# Fitting a nanobody to a conserved protein

The target is known simply as "conserved protein", and the sequence used here may be one domain of it. Its binding site combines helices bearing hydrophobic side chains with neighbouring loops that offer a glutamate and exposed backbone groups.

Target sequence: MKGIYVLVVEVKDYIEESIGSLGKLSFEGGLYLYIGSAQSNLELRVKRHLSKNKKLHWHIDYLLKNEKVRIKKVLFNKLDKSWECKIASLIEGKPMPKFGSSDCGCISHLFKVDEGQIKFLNNLGFKDFEMGE

Starting nanobody (VHH): QVQLVESGGGVVQPGRSLRLSCAASGFTVSDYHTGWYRQAPGKQRELVASISSEVDILNYADSVKGRFTISRDNSKNTMYLQMNSLKPEDTAVYYCAKREKGRYYLKYYWGQGTQVTVSS

The predicted pose of the binder on its target:
Amino acid sequence: MKGIYVLVVEVKDYIEESIGSLGKLSFEGGLYLYIGSAQSNLELRVKRHLSKNKKLHWHIDYLLKNEKVRIKKVLFNKLDKSWECKIASLIEGKPMPKFGSSDCGCISHLFKVDEGQIKFLNNLGFKDFEMGE
Amino acid sequence: QVQLVESGGGVVQPGRSLRLSCAASGFTVSDYHTGWYRQAPGKQRELVASISSEVDILNYADSVKGRFTISRDNSKNTMYLQMNSLKPEDTAVYYCAKREKGRYYLKYYWGQGTQVTVSS
Repeated sequence: MKGIYVLVVEVKDYIEESIGSLGKLSFEGGLYLYIGSAQSNLELRVKRHLSKNKKLHWHIDYLLKNEKVRIKKVLFNKLDKSWECKIASLIEGKPMPKFGSSDCGCISHLFKVDEGQIKFLNNLGFKDFEMGE
Repeated sequence: QVQLVESGGGVVQPGRSLRLSCAASGFTVSDYHTGWYRQAPGKQRELVASISSEVDILNYADSVKGRFTISRDNSKNTMYLQMNSLKPEDTAVYYCAKREKGRYYLKYYWGQGTQVTVSS
């Protein structure tokens, strides 16, 4: 299965975290959206994001390892990869500059948002992705 | 030079309606991501409603969905916010904005704002 996915990430409290090549970044407590694409196996990709036992390769890996950070849910839409940056440009939120976007034209893959942006994504056809279905 | 001028704010009772206008100059409103934002005293500026430039997608804050409607009149280069069923929590300074996308940043051009006060 391939498409665009969004990790709904909760940062419990203010944190500082070393994010690979970006160095130490600060994150306010609250809700974040991470936009990614899966070109072959969405379920495996999401399982990797949920895993605590993985090598740290992507910027998101460094954030997700922090004990105050969790994935609340995963949204999915069968849009092709060209929509990855288009979806990112539609988000109303504060971008974490350069986060996960060194190989693309997106301003960022990670945005601090309020809960209304989850409903906005639902209105664009994003649905909850449930593991094991 | 980019300019945005809001008007139409005022003091109204709960349940009433207001229509805000944003006259734009120095750019074509239909070519850019544009929107309405608001800031209550002591709070951060927040989204009310926006329109994307590429796909004409509307993005509403959850708190105003179903009550507020954003629109544009391209012949007048003007944006509007129709606010129905106003509540005291809608009290804020309302700003219209043009959003530009850079490589790694978003830049906003703001108007001066118009006050909306909802009280009995």

Every structure and binding outcome described here is computed rather than measured. Numbering is sequential along each chain, and residues belong to the binder unless marked as the target's.

At the start, H33, Y37 and S50 hydrogen-bond to target E92. The binding loop CDR2 meets target L90, F120 and L124, while CDR3 lies against target P95, K98 and I107. Each candidate is made from, and compared with, the working design, meaning the best so far.

## CDR2 on the helices, CDR3 on the loops

L58 grazes target F120, and R103 lightly touches target G105, C106 and I107. Does L58P/R103E represent an improvement in predicted binding?

Result: Yes, a predicted improvement, and both mutations enter the working design. P58 still grazes target F120, and E103 brushes only target G105. Elsewhere, V55 settles against target W83, L90 and L124, while I57, D62 and L106 lose their packing with target L90, K119 and P95, respectively. Proline restricts the backbone and may position CDR2 better, but neither mutation can be credited alone.

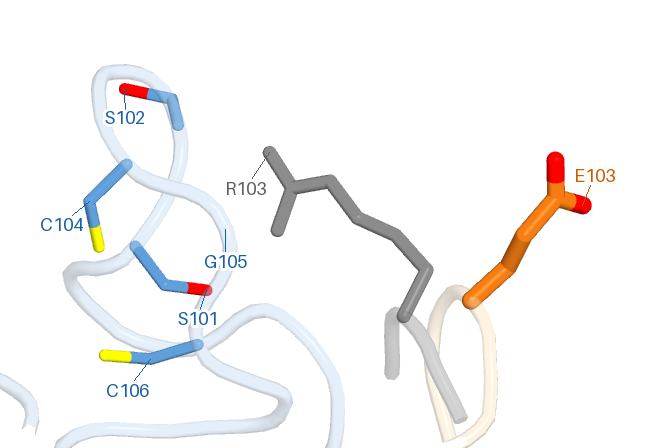
R103E near target G105 and C106, with the old side chain gray, the new one orange and target residues blue. Each close-up shows one of several predicted models, with close polar atoms joined by dashes; the discussion ignores those that don't recur across predictions.

I57 rests against target F120, N123 and L124, while Y104 skims target K98 and I107. Is I57V/Y104I expected to enhance or reduce affinity?

Result: It is expected to enhance it, and both mutations are kept. The smaller V57 retains the same partners, and I104 skims target G105 and I107. E54 gains a salt bridge to target K86, though D62 loses contact with target G116 and K101 loses its hydrogen bond to the backbone of target G105. These contacts do not clearly explain the gain.

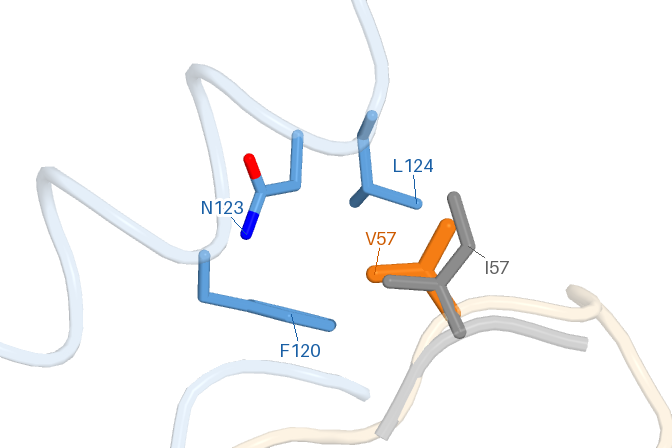
I57V beside target F120, N123 and L124.

L106 lies against target I107. Does L106Y raise predicted binding?

Result: It does, and Y106 joins the working design. The tyrosine keeps that contact, K101 regains its backbone bond to target G105 and meets target I107, and I104 reaches target P97. Salt bridges from E54 to target K86 and from R99 to target E92 disappear, as does a backbone hydrogen bond from D62 to target D114. The broad aromatic ring may help seat the rest of CDR3.

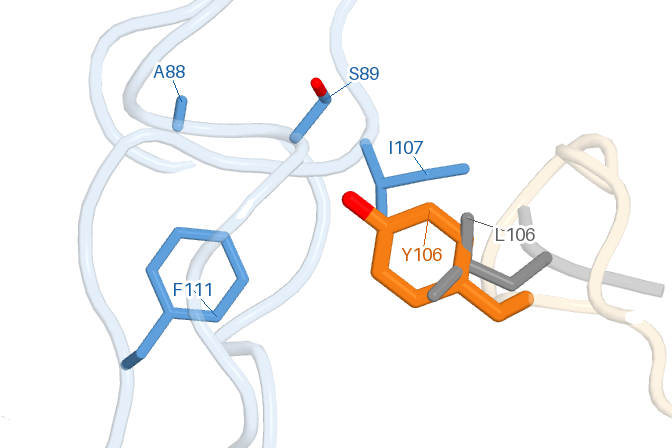
L106Y among target A88, S89, I107 and F111.

## The polar centre and its surroundings

S50 hydrogen-bonds to target E92, and R99 to the backbone of target S89. Might S50R/R99Y make this a weaker binder?

Result: Yes, it is predicted to be far weaker, and the working design stands. No reliable bound arrangement emerges, so the new contacts are unknown. Although arginine complements glutamate in charge, it may be too large for the serine's space, and tyrosine may miss the backbone that R99 reaches.

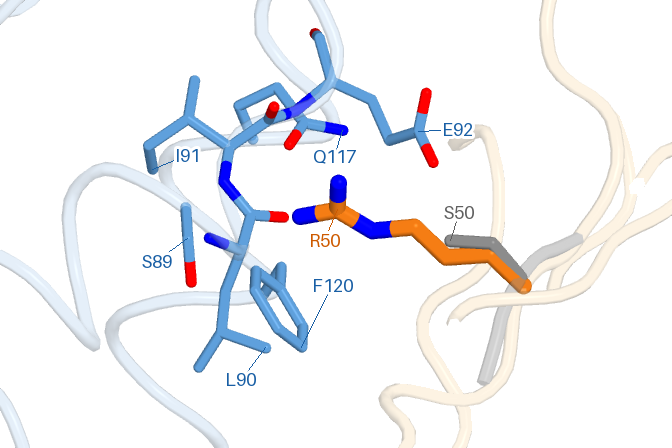
S50R laid onto the earlier design's pose, near target L90, E92 and Q117.

S50N/R99Q puts neutral amides in place of the same donors to target E92 and S89. How does this candidate fare against the working design?

Result: It fares far worse in the prediction and is dropped. Its placement on the target is too uncertain to read. Both amides can donate hydrogen bonds, so polarity alone seems insufficient: reach, geometry or charge probably matters at one or both positions.

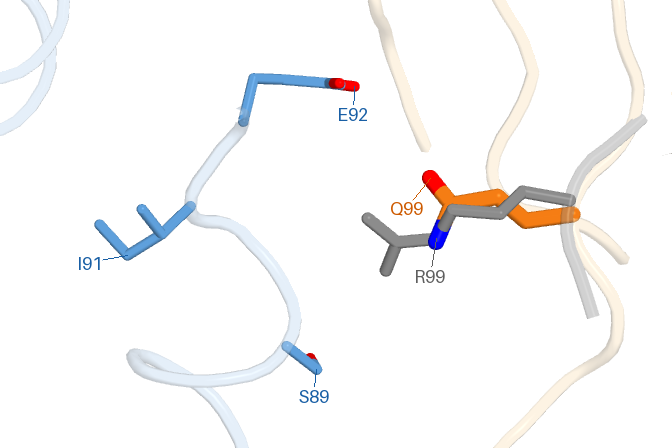
R99Q laid onto the earlier design's pose, beside target S89, I91 and E92.

S52 only brushes target L90, as G102 does target I107. Does S52N/G102S improve modelled binding?

Result: No, modelled binding is neither better nor worse, so neither mutation is kept. N52 sits more closely against target L90, and S102 stays at the fringe of target I107. E54 trades packing for a salt bridge with target K86, I104 shifts from target P97 to target K98, and Y105 leaves target P95. The gains and losses may cancel.

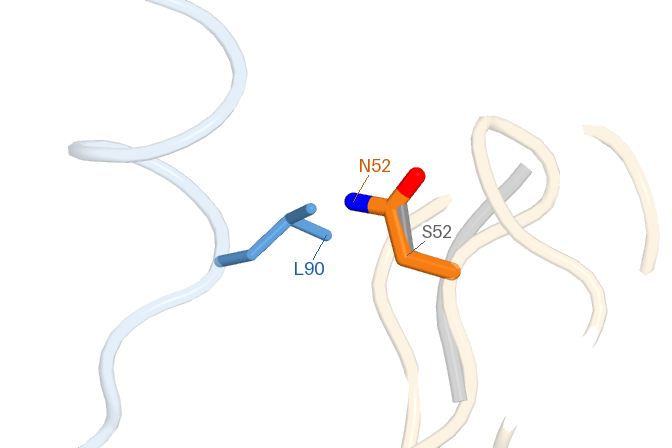
S52N next to target L90.

N59 hydrogen-bonds to target Q117 and the backbone of target L90, and leans on target F120. Y105 covers target P95 and P97. Is N59W/Y105M expected to enhance or reduce affinity?

Result: It is expected to reduce it greatly, and is set aside. M105 still covers both prolines. W59 presses against target E92, Q117 and F120 but makes none of asparagine's hydrogen bonds. Y37 also loses its hold on target E92, and D62 its salt bridge to target K119. Crowding of the polar centre by tryptophan is a plausible cause, although methionine may contribute.

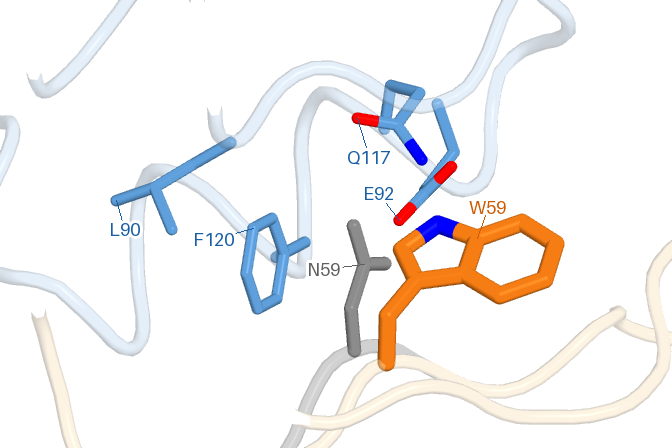
N59W among target L90, E92, Q117 and F120.

On the adjoining helices, E54 rests against target K86, and V57 against target F120, N123 and L124. Does E54D/V57I raise computed binding?

Result: It doesn't; computed binding is flat, and the working design stays. The shorter D54 only grazes target W83 and S89, while I57 keeps target N123 and L124 but loses target F120. This edge seems to tolerate the pair of conservative changes.

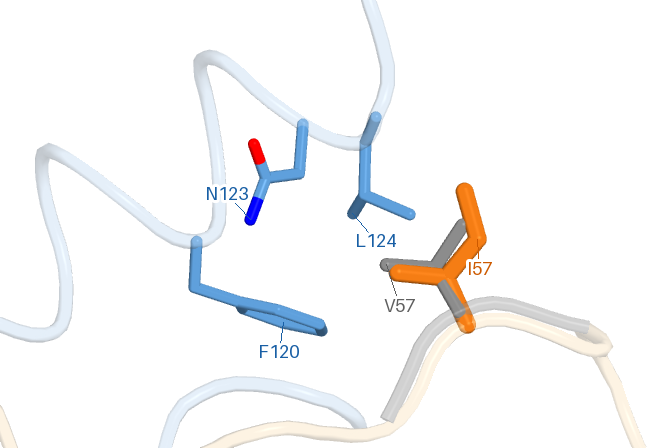
V57I beside target F120, N123 and L124.

R99 bonds to the backbone of target S89. K101 bonds to that of target G105 and lies along target G105 and I107. Would R99L/K101F weaken the binder?

Result: Yes, the prediction is for a far weaker binder, and both mutations are discarded. No trustworthy model of the complex results. Leucine and phenylalanine side chains carry neither charge nor hydrogen-bond donors, so the loss of these backbone attachments is a likely explanation.

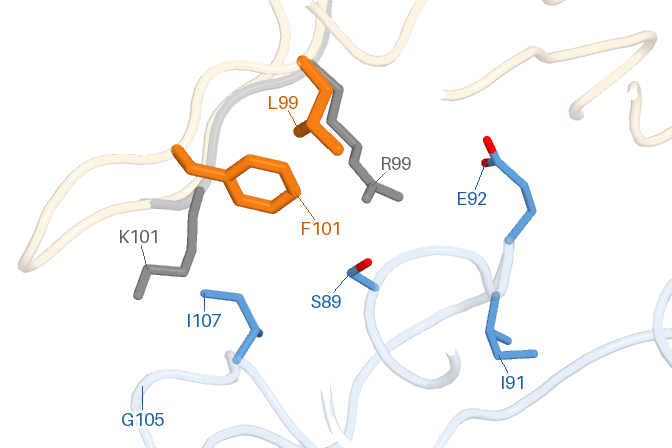
R99L and K101F laid onto the earlier design's pose, near target S89, E92, G105 and I107.

S50R/R99N lengthens the side chain that bonds to target E92 and shortens the one that reaches target S89. How does it compare with the working design?

Result: It is predicted to fare far worse and is not kept. Again, the binder cannot be placed with confidence. Crowding at position 50 and lost reach at position 99 are both plausible, and this candidate cannot separate them.

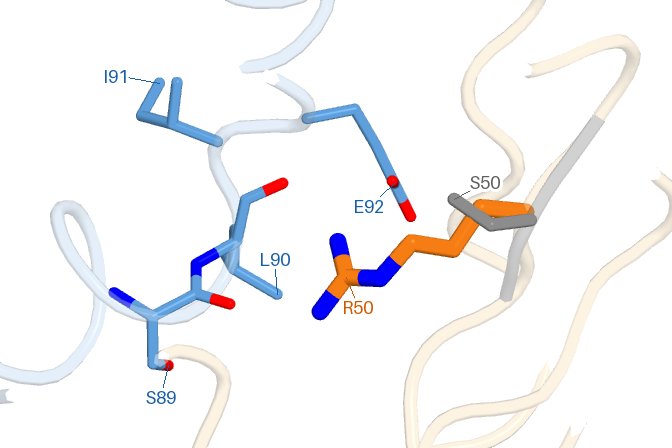
S50R laid onto the earlier design's pose, beside target S89, L90, I91 and E92.

## The rim of the interface

V29, in CDR1, has no steady contact with the target, and E103 just skims target K98 and I107. Is V29I/E103K an improvement in predicted binding?

Result: No, predicted binding is about the same, and the working design is unchanged. I29 also lacks a steady contact, and K103 brushes only target I107. Position 103 is probably exposed enough to accept either charge.

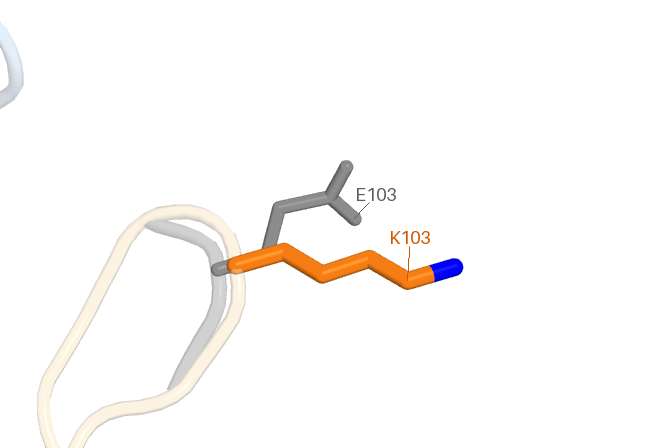
E103K, with no target residue close enough to be drawn.

E54 touches target K86, while K101 bonds to the backbone of target G105 and rests along target G105 and I107. Is E54W/K101N expected to enhance or reduce affinity?

Result: It is expected to do neither, and is not carried forward. W54 lies against target K86 and L90. N101 preserves both the backbone bond and the contact with target I107, suggesting that a hydrogen-bond donor can serve here without a positive charge.

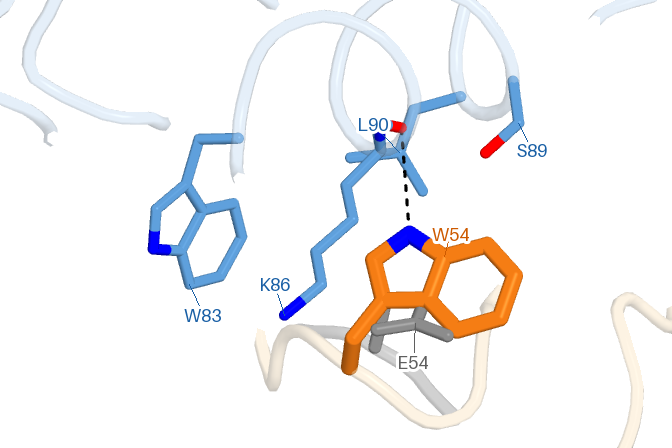
E54W among target W83, K86, S89 and L90.

I104 sits against target P97. Does I104Y, which restores the starting residue, raise modelled binding?

Result: It doesn't; modelled binding is level, and I104 stays. Y104 touches target P97 and K98, with no evident benefit from the added contact. Either side chain appears to suit this version of the loop.

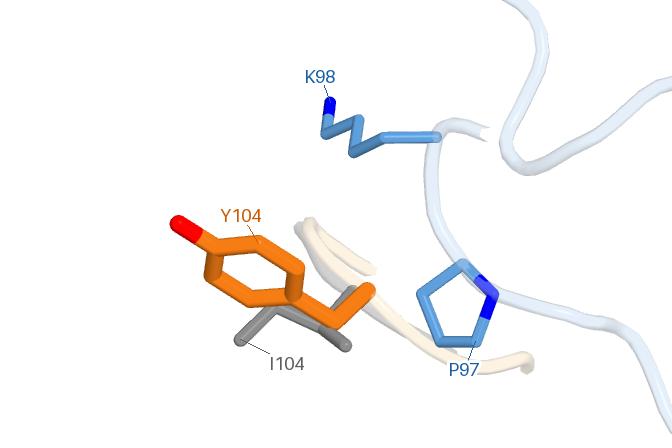
I104Y beside target P97 and K98.

V57 contacts target F120, N123 and L124, and G102 grazes target I107. Might V57I/G102R make the binder weaker?

Result: Yes, it is predicted to be weaker, and is dropped. I57 again loses target F120, and R102 still only grazes target I107. E54 comes away from target K86, and Y105 from target P95 and P97. Because V57I is tolerated alongside E54D, suspicion falls on replacing glycine, which may reshape CDR3, though G102R is not tested alone.

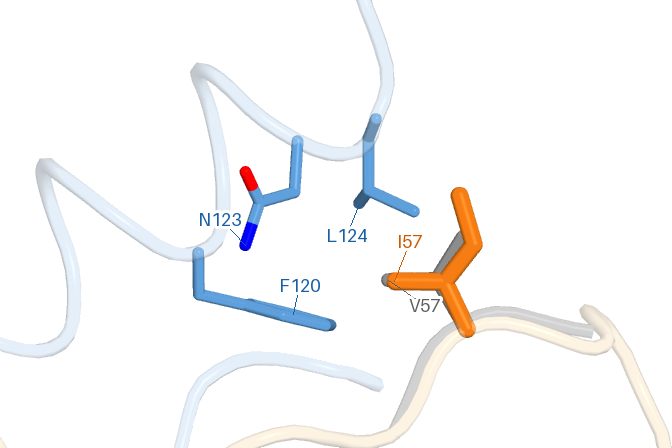
V57I with target F120, N123 and L124.

G102 makes only glancing contact with target I107, as Y108 does with target E92. How does G102Y/Y108K fare against the working design?

Result: It fares worse in the prediction and is set aside. Neither new residue touches the target steadily. K101 loses its backbone bond to target G105 and its contact with target I107, and E54 leaves target K86. Bulk at position 102 may displace the neighbouring lysine, or removing Y108 may unsettle the loop's base.

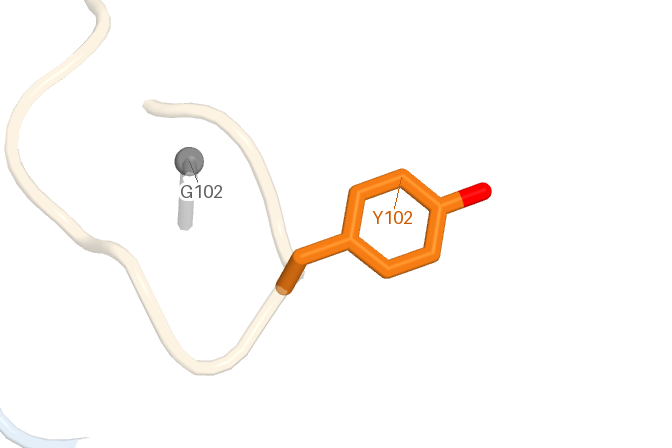
G102Y, with the old binder laid onto the new pose and no target residue close enough to be drawn.

## The flanks of CDR2

S50 donates a hydrogen bond to target E92, and P58 brushes target F120. Does S50V/P58W improve predicted binding?

Result: No, it is a large predicted regression, and the working design stands. V50 touches target E92 but cannot hydrogen-bond to it, while W58 still only brushes target F120. V57 gains contact with target L90 and K65 bonds to target N123, but E54 loses target K86 and V55 loses target L124. A nonpolar group against a carboxylate is probably costly, and removing proline may add to the penalty.

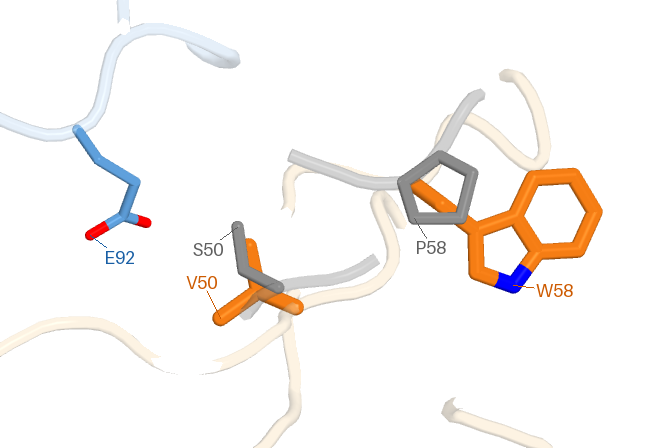
S50V and P58W, shown with target E92.

## What this target wants from a binder

The best design overall carries I57V/L58P/R103E/Y104I/L106Y. It is predicted to bind far better than the start, with moderate confidence in its modelled interface.

Final sequence: QVQLVESGGGVVQPGRSLRLSCAASGFTVSDYHTGWYRQAPGKQRELVASISSEVDVPNYADSVKGRFTISRDNSKNTMYLQMNSLKPEDTAVYYCAKREKGEIYYKYYWGQGTQVTVSS

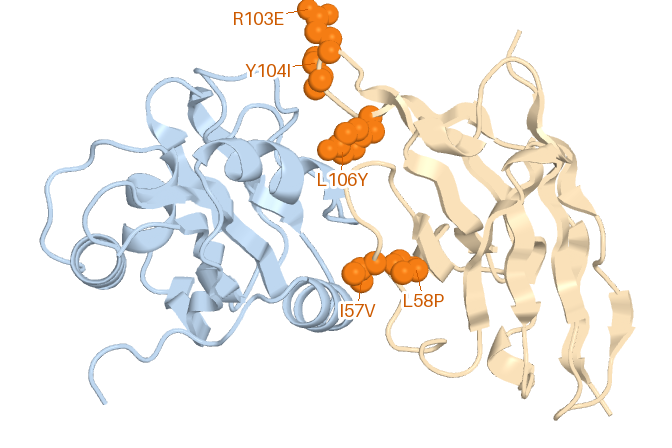
The whole final complex, with the target pale blue, the binder pale orange and side chains that differ from the start as orange spheres.

The predictions favor a closely fitted polar centre. H33, Y37 and the small S50 hydrogen-bond to target E92, with L47 alongside. The target backbone is met by a compact amide at position 59, a long arginine at 99 and a donor such as lysine or asparagine at 101. D62 adds a salt bridge to target K119.

Around that centre, they favor hydrophobic contact. V55 and V57, followed by proline at 58, cover the helical patch of target W83, L90, F120 and L124. Isoleucine or tyrosine at 104 joins Y105 over the target's loop prolines. Tyrosine at 106, against target I107, is the only mutation shown to help on its own.

Positions 29, 52, 54 and 103 appear tolerant of the changes tried, and position 102 seems best kept as small as glycine or serine. The predictions argue most strongly against replacing S50, N59 or R99: every candidate that alters one of them fares far worse, although each carries two mutations, so the individual costs remain inferred.